Researcher: The target is a DUF4468 domain-containing protein from Bacteroidota.

Target sequence: MKYLIVVLSLLIVRNSDAQAEDANFLLNKSEVVWQKVYDTKMTKQELITYFKASEKFWLVQVVADTIFTKLKPQKIDPVKTGVAGVPPIVNKTEYKGVVRIELKENKYRITLKNIVLIGDGEILKKGEEQTFEQNYLNKEQTEYRPFFLKRPKEIYNIHFNELFQIAVKAKEEW

Starting minibinder sequence: SKKLTLSKEQKEKLMKEFEEAFDKKNAESIPTLDEIQDFIFVFLDPFFEKYAKEKGVDLFSPQVLELEKEIHSDMLILALKKAKEQAQQ

A model of the two together, with the target as the first chain:
């Protein structure tokens, strides 16, 4: 059944493209993309209000059911990731990027792109910017470097997962 | 309390530079809304970093936010118009 195998292959490829793979990292047109779907009980309007009020984001633009925004410079706290042996390039840089938030009933999808590392003076000069692609893709920008896959991928994924999660706080605390 | 603005000359130069970069980037294909928004954000980043430094204001201040929002919207309108025209040829 050759065409049945082809149909299954197409469905598999389509599903993989719809969800982030390899710790939510994917490579699209030689660009690093981090993408994750979150479940939520918030309505679309509540989500818009939440993200507009968030101090993490700058310049929130809403077009239909999509929020387009910029992520202010962030620094990873390696202790919070629980991963030992954090590489200096991860520990000694901040990063910023462009974020798209697609809103659906009971879900939102984060797409983080154009991630730029910002030096603190040790690994990169203070204020020096280098793209994620420059540091973590091979020269041809066709695949991730083994270095990225070994440790940084996991560290960033844990951090991004937490960064974009809407916090649900219990009211019983004071 | 005073609104930050670009001079007419500064804005015209910025919009022209944007239009040229946009046309060059998209000469062979019609960009999606997502691609247009990403392009505008990346294009404006260095401009506003320099602008805020030169004005001695915080890049993340409400005044800079309002100015960047205005310019971003103008660029989005221009880019969507160009994409629509390209699709109709």
């Amino acid at each position: 059944m050759k065409y049945l195998i082809v149909v299954l292959s197409l469905l598999i490829v389509r599903n993989s493209d719809a969800q982030a793979e390899d710790a939510n990292f994917l490579l699209n047109k030689s660009e690093v993309v981090w993408q994750k779907v979150y479940d939520t009980k918030m309505t679309k309007q509540e989500l818009i209000t939440y993200f507009k009020a968030s101090e993490k984001f700058w310049l929130v633009q809403v077009v239909a059911d999509t929020i387009f925004t910029k992520l202010k410079p962030q620094k990873i706290d390696p202790v919070k990731t629980g991963v030992a042996g954090v590489p200096p390039i991860v520990n000694k840089t901040e990063y910023k990027g462009v974020v798209r938030i697609e809103l659906k009933e009971n879900k939102y999808r984060i797409t983080l792109k154009n991630i730029v590392l910002i030096g603190d003076g040790e690994i990169l000069k203070k204020g020096e910017e280098q793209t994620f692609e420059q540091n973590y893709l091979n020269k041809e920008q066709t695949e991730y470097r083994p270095f990225f896959l070994k440790r940084p991928k996991e560290i960033y994924n844990i951090h991004f997962n937490e960064l974009f999660q809407i916090a649900v706080k219990a009211k019983e605390e004071w | 309390s005073k609104k930050l603005t670009l001079s007419k000359e500064q804005k015209e130069k910025l919009m022209k530079e944007f239009e040229e970069a946009f046309d060059k980037k998209n000469a062979e294909s019609i960009p999606t809304l997502d691609e247009i928004q990403d392009f505008i954000f990346v294009f404006l980043d260095p401009f506003f970093e320099k602008y805020a430094k030169e004005k001695g204001v915080d890049l993340f201040s409400p005044q800079v936010l309002e100015l960047e929002k205005e310019i971003h919207s103008d660029m989005l309108i221009l880019a969507l118009k160009k994409a629509k025209e390209q699709a109709q040829q």

Modeller: All the structures and binding effects here are computed predictions, not laboratory measurements.

Researcher: What does Gln37Met do in the binder's second helix?

Modeller: Predicted affinity rises sharply, and this mutant becomes the parent sequence. Glutamine lay against target Phe68; methionine keeps that contact and also reaches target Gln61. A flexible, nonpolar side chain probably suits the aromatic ring better than an amide does.

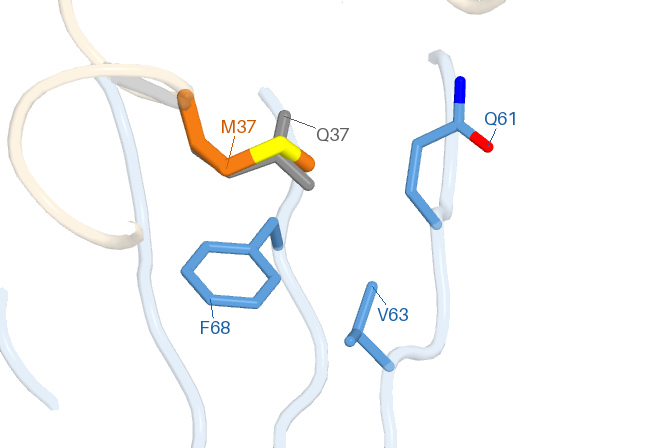
Gln37Met, with the old side chain in gray, the new one in orange, and target Gln61, Val63 and Phe68 in blue. Throughout, dashed lines are the polar contacts of just the one model drawn; the text counts only contacts that most of the models share.

Researcher: And Phe41Leu, a turn along that helix?

Modeller: The modelled interface deteriorates badly, so Phe41 stays. Both side chains touch target Leu59, Phe68, Thr69, Lys70 and Val98. With leucine, however, binder Leu33 leaves target Val63 and Phe68, and binder Glu68 loses its hydrogen bond to target Trp58. The smaller residue may fill the site less well and unsettle the helices.

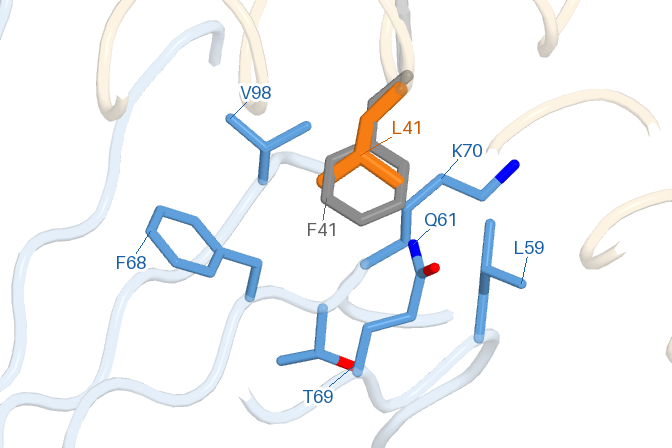
Phe41Leu among target Leu59, Phe68, Thr69, Lys70 and Val98.

Researcher: What about Phe60Thr, in the loop between the binder's second and third helices?

Modeller: It comes out far behind in the prediction and is dropped. Phenylalanine rested against target Trp58, Lys72 and Pro73, whereas the mutant has no reliable placement. Threonine is probably too small and polar to cover that patch.

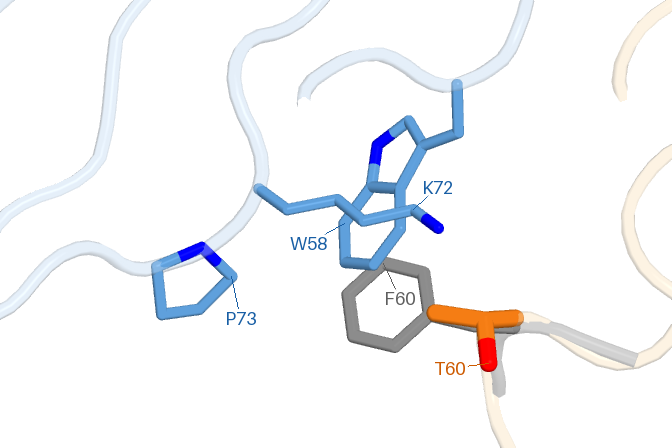
Phe60Thr beside target Trp58, Lys72 and Pro73.

Researcher: How does Val42Ala fare in the second helix?

Modeller: Predicted binding is greatly reduced, so valine is kept. It touched target Asn114, while alanine makes no consistent target contact. Removing two methyl groups may leave a gap, although that contact alone hardly explains so large an effect.

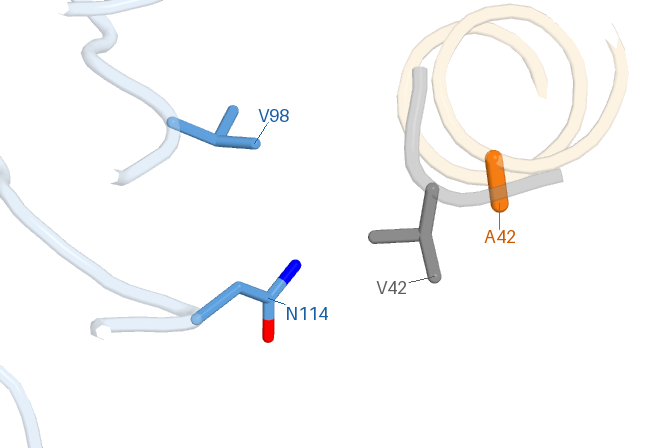
Val42Ala near target Val98 and Asn114.

Researcher: Back in the loop, what does Phe60Asn do?

Modeller: Predicted affinity falls steeply, and the parent sequence stands. The ring that met target Trp58, Lys72 and Pro73 is gone, and the binder's position is again uncertain. An amide seems a poor substitute for a broad nonpolar face.

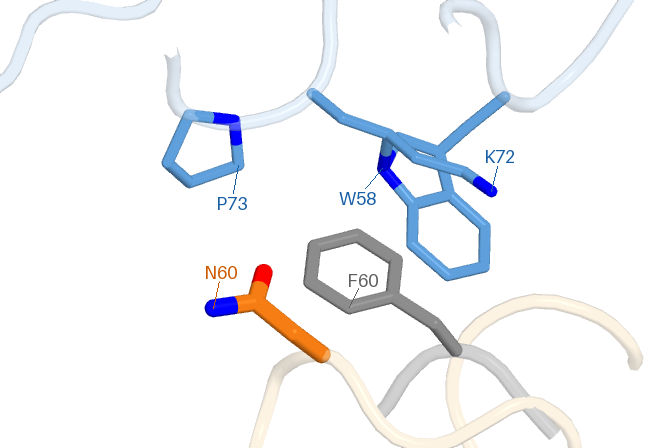
Phe60Asn with target Trp58, Lys72 and Pro73.

Researcher: What happens with Glu35Asp/Met37Leu/Asp45Glu, all in the second helix?

Modeller: This mutant finishes far behind in the prediction and is set aside. In the parent sequence, Glu35 forms a salt bridge with target Lys29, Met37 touches target Gln61 and Phe68, and Asp45 pairs with target Lys70. No dependable arrangement emerges for the mutant. Its charges are preserved, so reach or shape may matter, but no single mutation can be blamed.

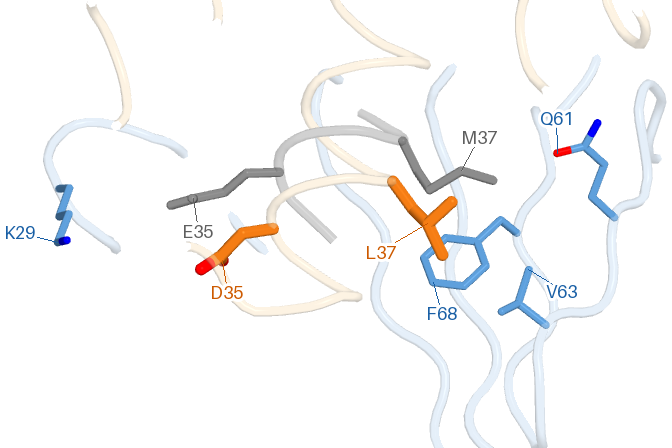
Met37Leu and Glu35Asp with target Lys29, Gln61, Val63 and Phe68.

Researcher: And Leu65Asp, in the third helix?

Modeller: The modelled interface improves, making this the parent sequence. Leucine lay against target Trp58 and Leu59; aspartate still touches the latter and hydrogen-bonds to its backbone. The binder's own Leu59 now meets target Trp58, and binder Lys69 meets target Gln61. These gains apparently outweigh binder Glu68 losing its hydrogen bond to target Trp58 and its salt bridge to target Lys70.

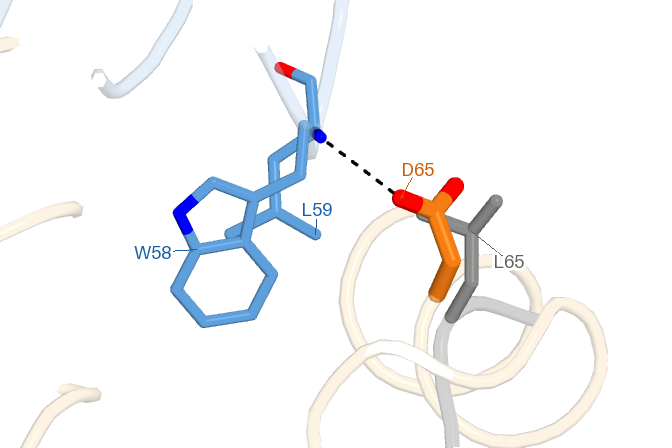
Leu65Asp beside target Trp58 and Leu59.

Researcher: What about Asp38Thr/Asp65Leu/His72Phe, which puts that leucine back?

Modeller: Predicted binding is improved, and all three are carried forward. In the second helix, Thr38 trades a salt bridge with target Lys113 for a hydrogen bond, and nestles against that lysine and target Val98. Leu65 gives up the backbone bond and regains target Trp58. In the third helix, Phe72 loses histidine's hydrogen bond to target Gln61 but keeps touching it and adds target Leu59.

Binder Asp34 and Asp45 also gain salt bridges to target Lys113 and Lys96, respectively, and binder Glu68 bonds to target Trp58 again. Better nonpolar coverage may help, but the credit cannot be divided among the mutations.

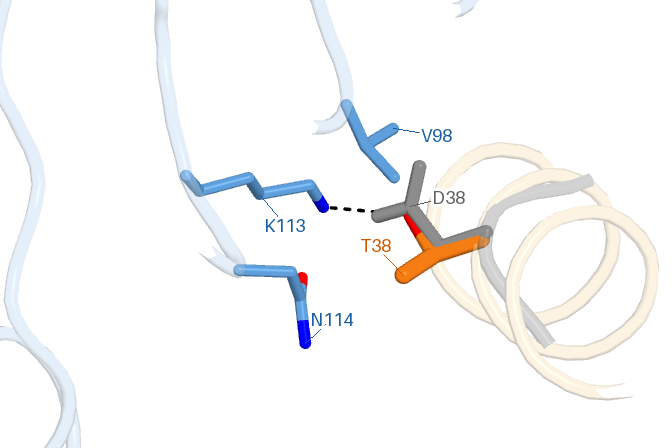
Asp38Thr near target Val98, Lys113 and Asn114, with the old binder laid onto the new pose.

Researcher: How does Leu33Arg/Asp34Phe/Phe41Glu fare in the second helix?

Modeller: Predicted affinity falls heavily, so the parent sequence is retained. Leu33 covered target Val63 and Phe68, Asp34 paired with target Arg100 and Lys113, and Phe41 sat in the middle of the site. The mutant cannot be placed with confidence. Putting charges on nonpolar surface while removing salt bridges is a plausible combined cause.

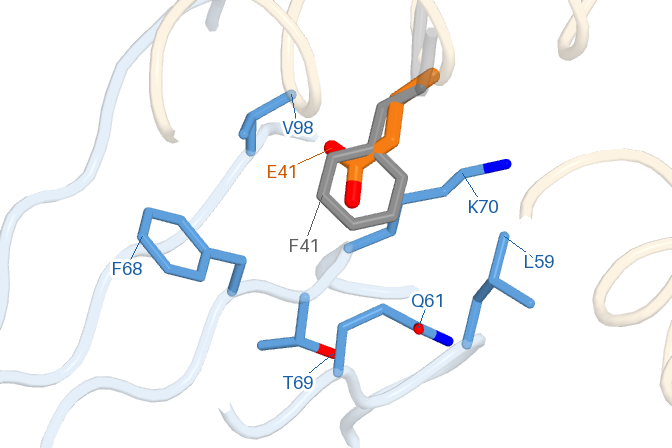
Phe41Glu among target Leu59, Phe68, Lys70 and Val98, with the mutant laid onto the earlier design's pose.

Researcher: And Asp34Ile alone?

Modeller: It comes out behind in the prediction, so Asp34 stays. Isoleucine still touches target Phe68 and Arg100 but cannot form the salt bridges to target Arg100 and Lys113. Binder Thr38 also loses hold of that lysine. This basic patch seems to suit an acid better than a branched hydrocarbon.

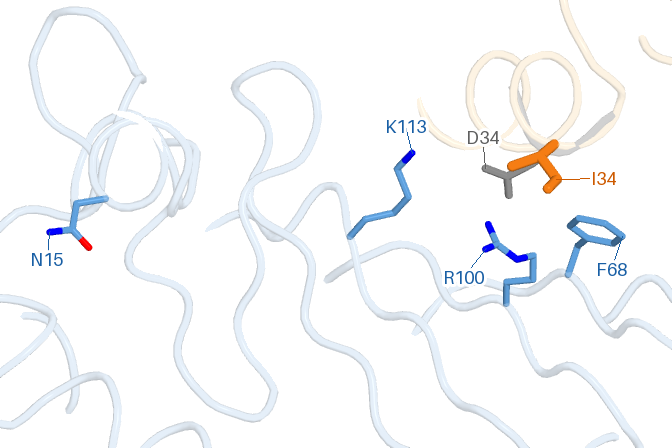
Asp34Ile with target Phe68, Arg100 and Lys113.

Researcher: What does Val42Ile do?

Modeller: Predicted binding is essentially unchanged, and valine remains. In this parent sequence it only grazes target Val98 and Asn114, while isoleucine sits more fully against the asparagine. There appears to be room for an extra methyl group, but little reward.

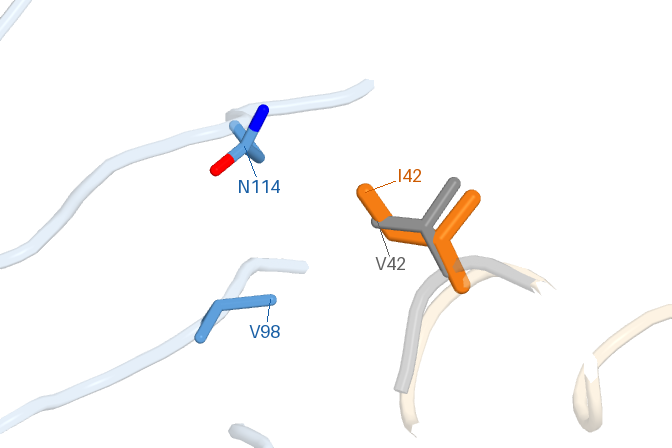
Val42Ile near target Val98 and Asn114.

Researcher: What about Phe41Tyr?

Modeller: The prediction puts it about level, so Phe41 is kept. Tyrosine preserves the ring's contacts and adds hydrogen bonds to the backbone of target Leu59, Phe68 and Thr69. Meanwhile, binder Glu68 loses its bond to target Trp58, and binder Asp45 approaches the similarly charged target Glu129. Those changes, or the cost of stripping water from the hydroxyl, may cancel the gain.

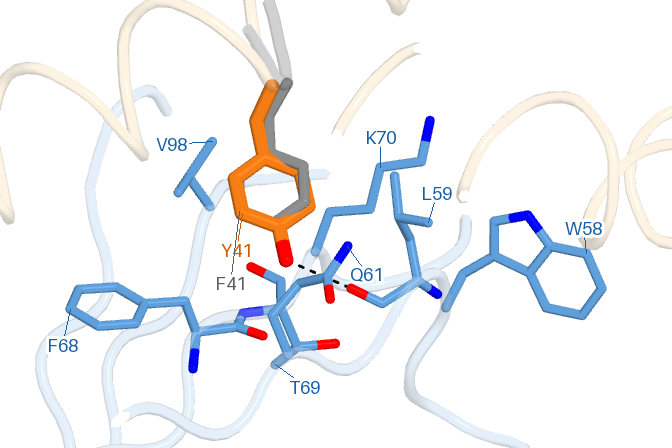
Phe41Tyr among target Leu59, Phe68, Thr69, Lys70 and Val98.

Researcher: And Asp34Tyr/Glu49Asp/Glu68Asp, across the second and third helices?

Modeller: Predicted affinity holds roughly steady, and none is adopted. Tyr34 loses the salt bridges but lies against target Phe68, Arg100 and Lys113. Asp49, like glutamate, pairs with target Lys96 near target Glu129. Asp68 keeps the hydrogen bond to target Trp58 but loses the salt bridge to target Lys70. Tyrosine's broad surface might compensate for the lost charge pairs, though its effect is not isolated.

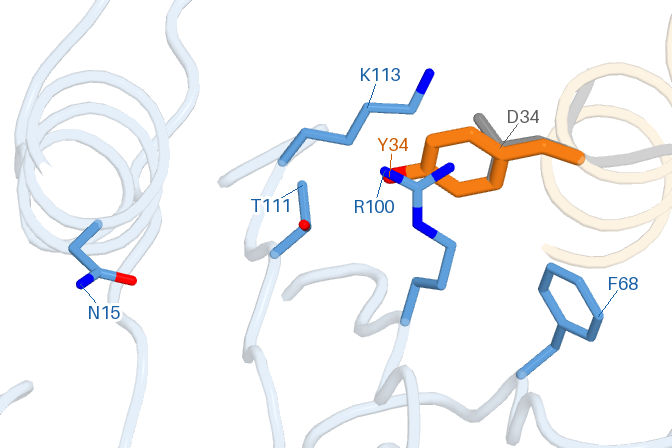
Asp34Tyr with target Phe68, Arg100 and Lys113.

Researcher: What happens with Leu33Arg/Asp34Ser/Glu68Tyr?

Modeller: The modelled interface deteriorates severely, and the mutant is discarded. Arg33 keeps target Val63 but loses target Phe68. Ser34 offers a hydrogen bond to target Arg100 in place of salt bridges. Tyr68 leans on target Trp58 and Leu59 without glutamate's polar links. The binder also shifts, its Thr38 leaving target Lys113 and its Asp45 no longer pairing with target Lys96, so the damage may be spread widely.

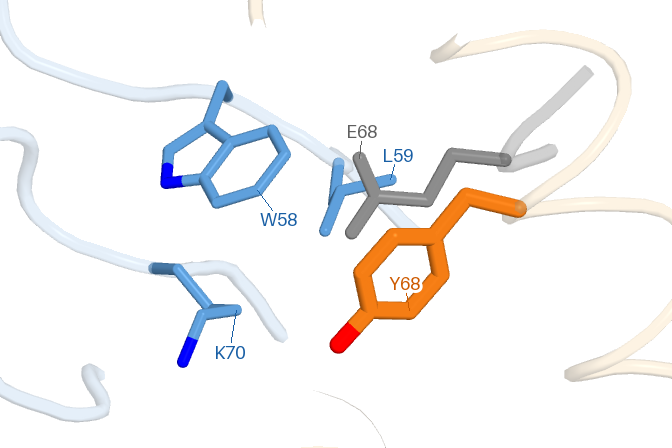
Glu68Tyr beside target Trp58, Leu59 and Lys70.

Researcher: How does Phe60Ile fare in the loop?

Modeller: Predicted binding is strongly reduced, so Phe60 stays. Isoleucine touches target Trp58 but misses target Lys72 and Pro73. Binder Asp45 and Glu68 also lose their polar links to target Lys96 and Trp58, respectively. Taken with threonine and asparagine, this suggests that the patch needs the ring's breadth as well as its nonpolar character.

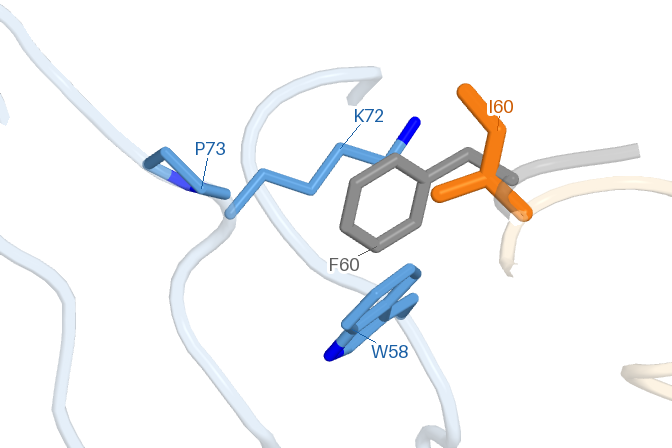
Phe60Ile with target Trp58, Lys72 and Pro73.

Researcher: What about Ile36Glu, in the second helix?

Modeller: Predicted affinity barely moves, and the parent sequence stands. Neither side chain has a lasting contact with the target, which probably explains why the charge is tolerated.

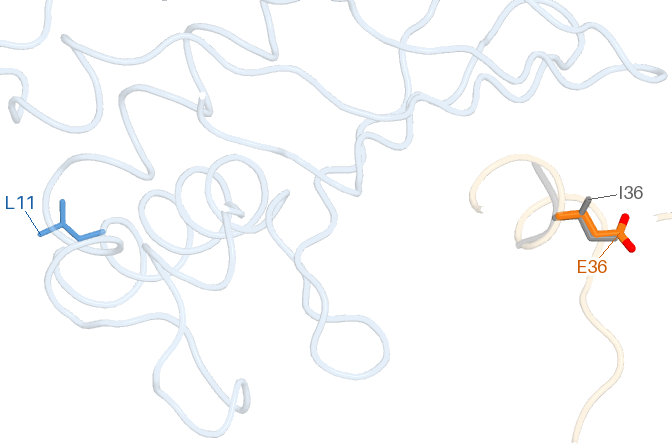
Ile36Glu with target Leu11.

Researcher: And Thr32Glu, in the loop before that helix?

Modeller: The modelled interface is about as good as before, so threonine is kept. It had no regular target partner, and glutamate merely brushes target Val13, Arg14 and Asn15, apparently too lightly to matter.

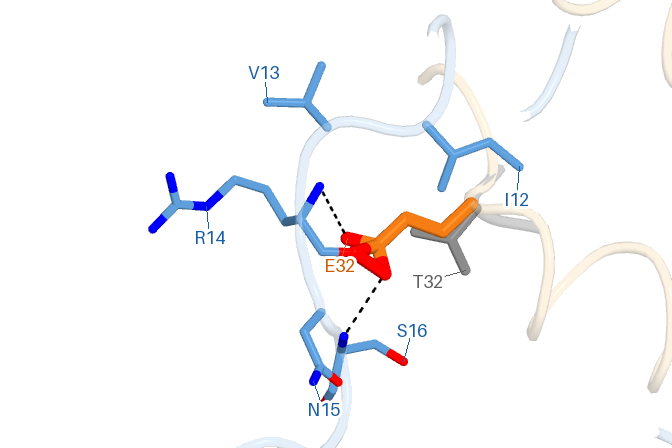
Thr32Glu near target Val13, Arg14 and Asn15.

Researcher: What does Asp34Gln/Leu65Asn/Glu68Tyr do?

Modeller: It lands far behind in the prediction and is not kept. Gln34 touches target Arg100 but loses target Phe68 and the salt bridges. Asn65 retains target Leu59 but leaves target Trp58. Tyr68 touches both, without glutamate's hydrogen bond or salt bridge. Binder Leu33 and Thr38 also let go of target Val63 and Lys113, respectively. Both mutants containing Tyr68 fare poorly, but both also replace binder Asp34, so the cause is unresolved.

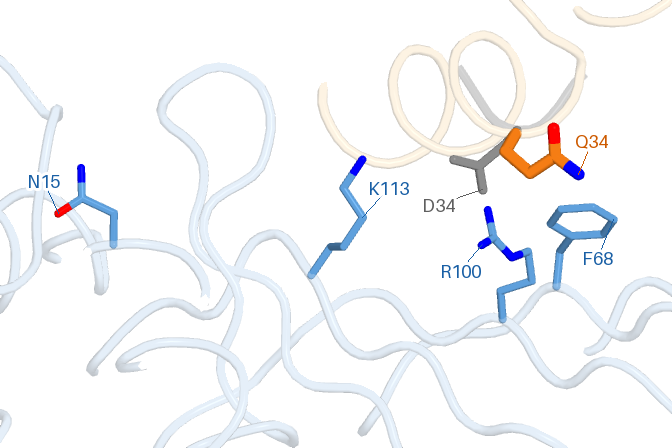
Asp34Gln with target Phe68, Arg100 and Lys113.

Researcher: Which design is best overall?

Modeller: The one carrying Gln37Met/Asp38Thr/His72Phe, which comes out far ahead of the start in the prediction and has a confidently modelled interface.

Its sequence: SKKLTLSKEQKEKLMKEFEEAFDKKNAESIPTLDEIMTFIFVFLDPFFEKYAKEKGVDLFSPQVLELEKEIFSDMLILALKKAKEQAQQ

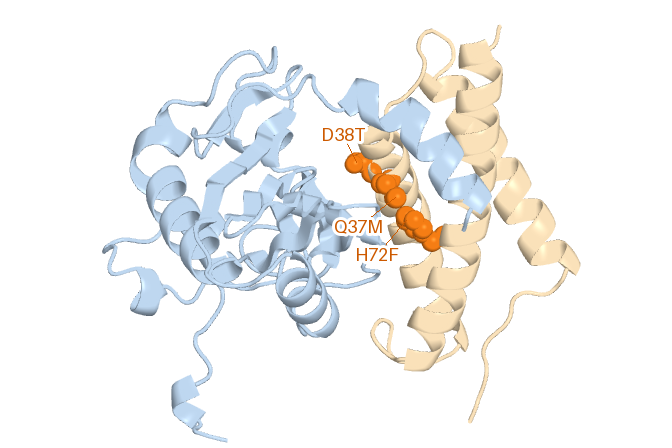
The final complex, with the target in pale blue, the binder in pale orange, and the Gln37Met/Asp38Thr/His72Phe side chains as orange spheres.

Researcher: What does this target want from a binder?

Modeller: The predictions favor two aromatic anchors: phenylalanine or tyrosine at binder position 41, against the target strands around Phe68 and Val98, and phenylalanine at 60, over target Trp58, Lys72 and Pro73. Around them, they favor methionine at binder position 37 and valine or isoleucine at 42. Binder Thr38 and Phe72 are supported only in combination with Leu65, and position 65 can also take an aspartate that bonds to the target backbone.

The best design also keeps Leu33 on nonpolar surface, and acids at 34, 35, 45, 49 and 68 facing the target's lysines and Arg100, though not every salt bridge appears essential. Binder positions 32 and 36 tolerate glutamate. The predictions argue against nonaromatic anchors, alanine at 42, isoleucine at 34, and combinations that disturb nonpolar contacts and charge pairs together.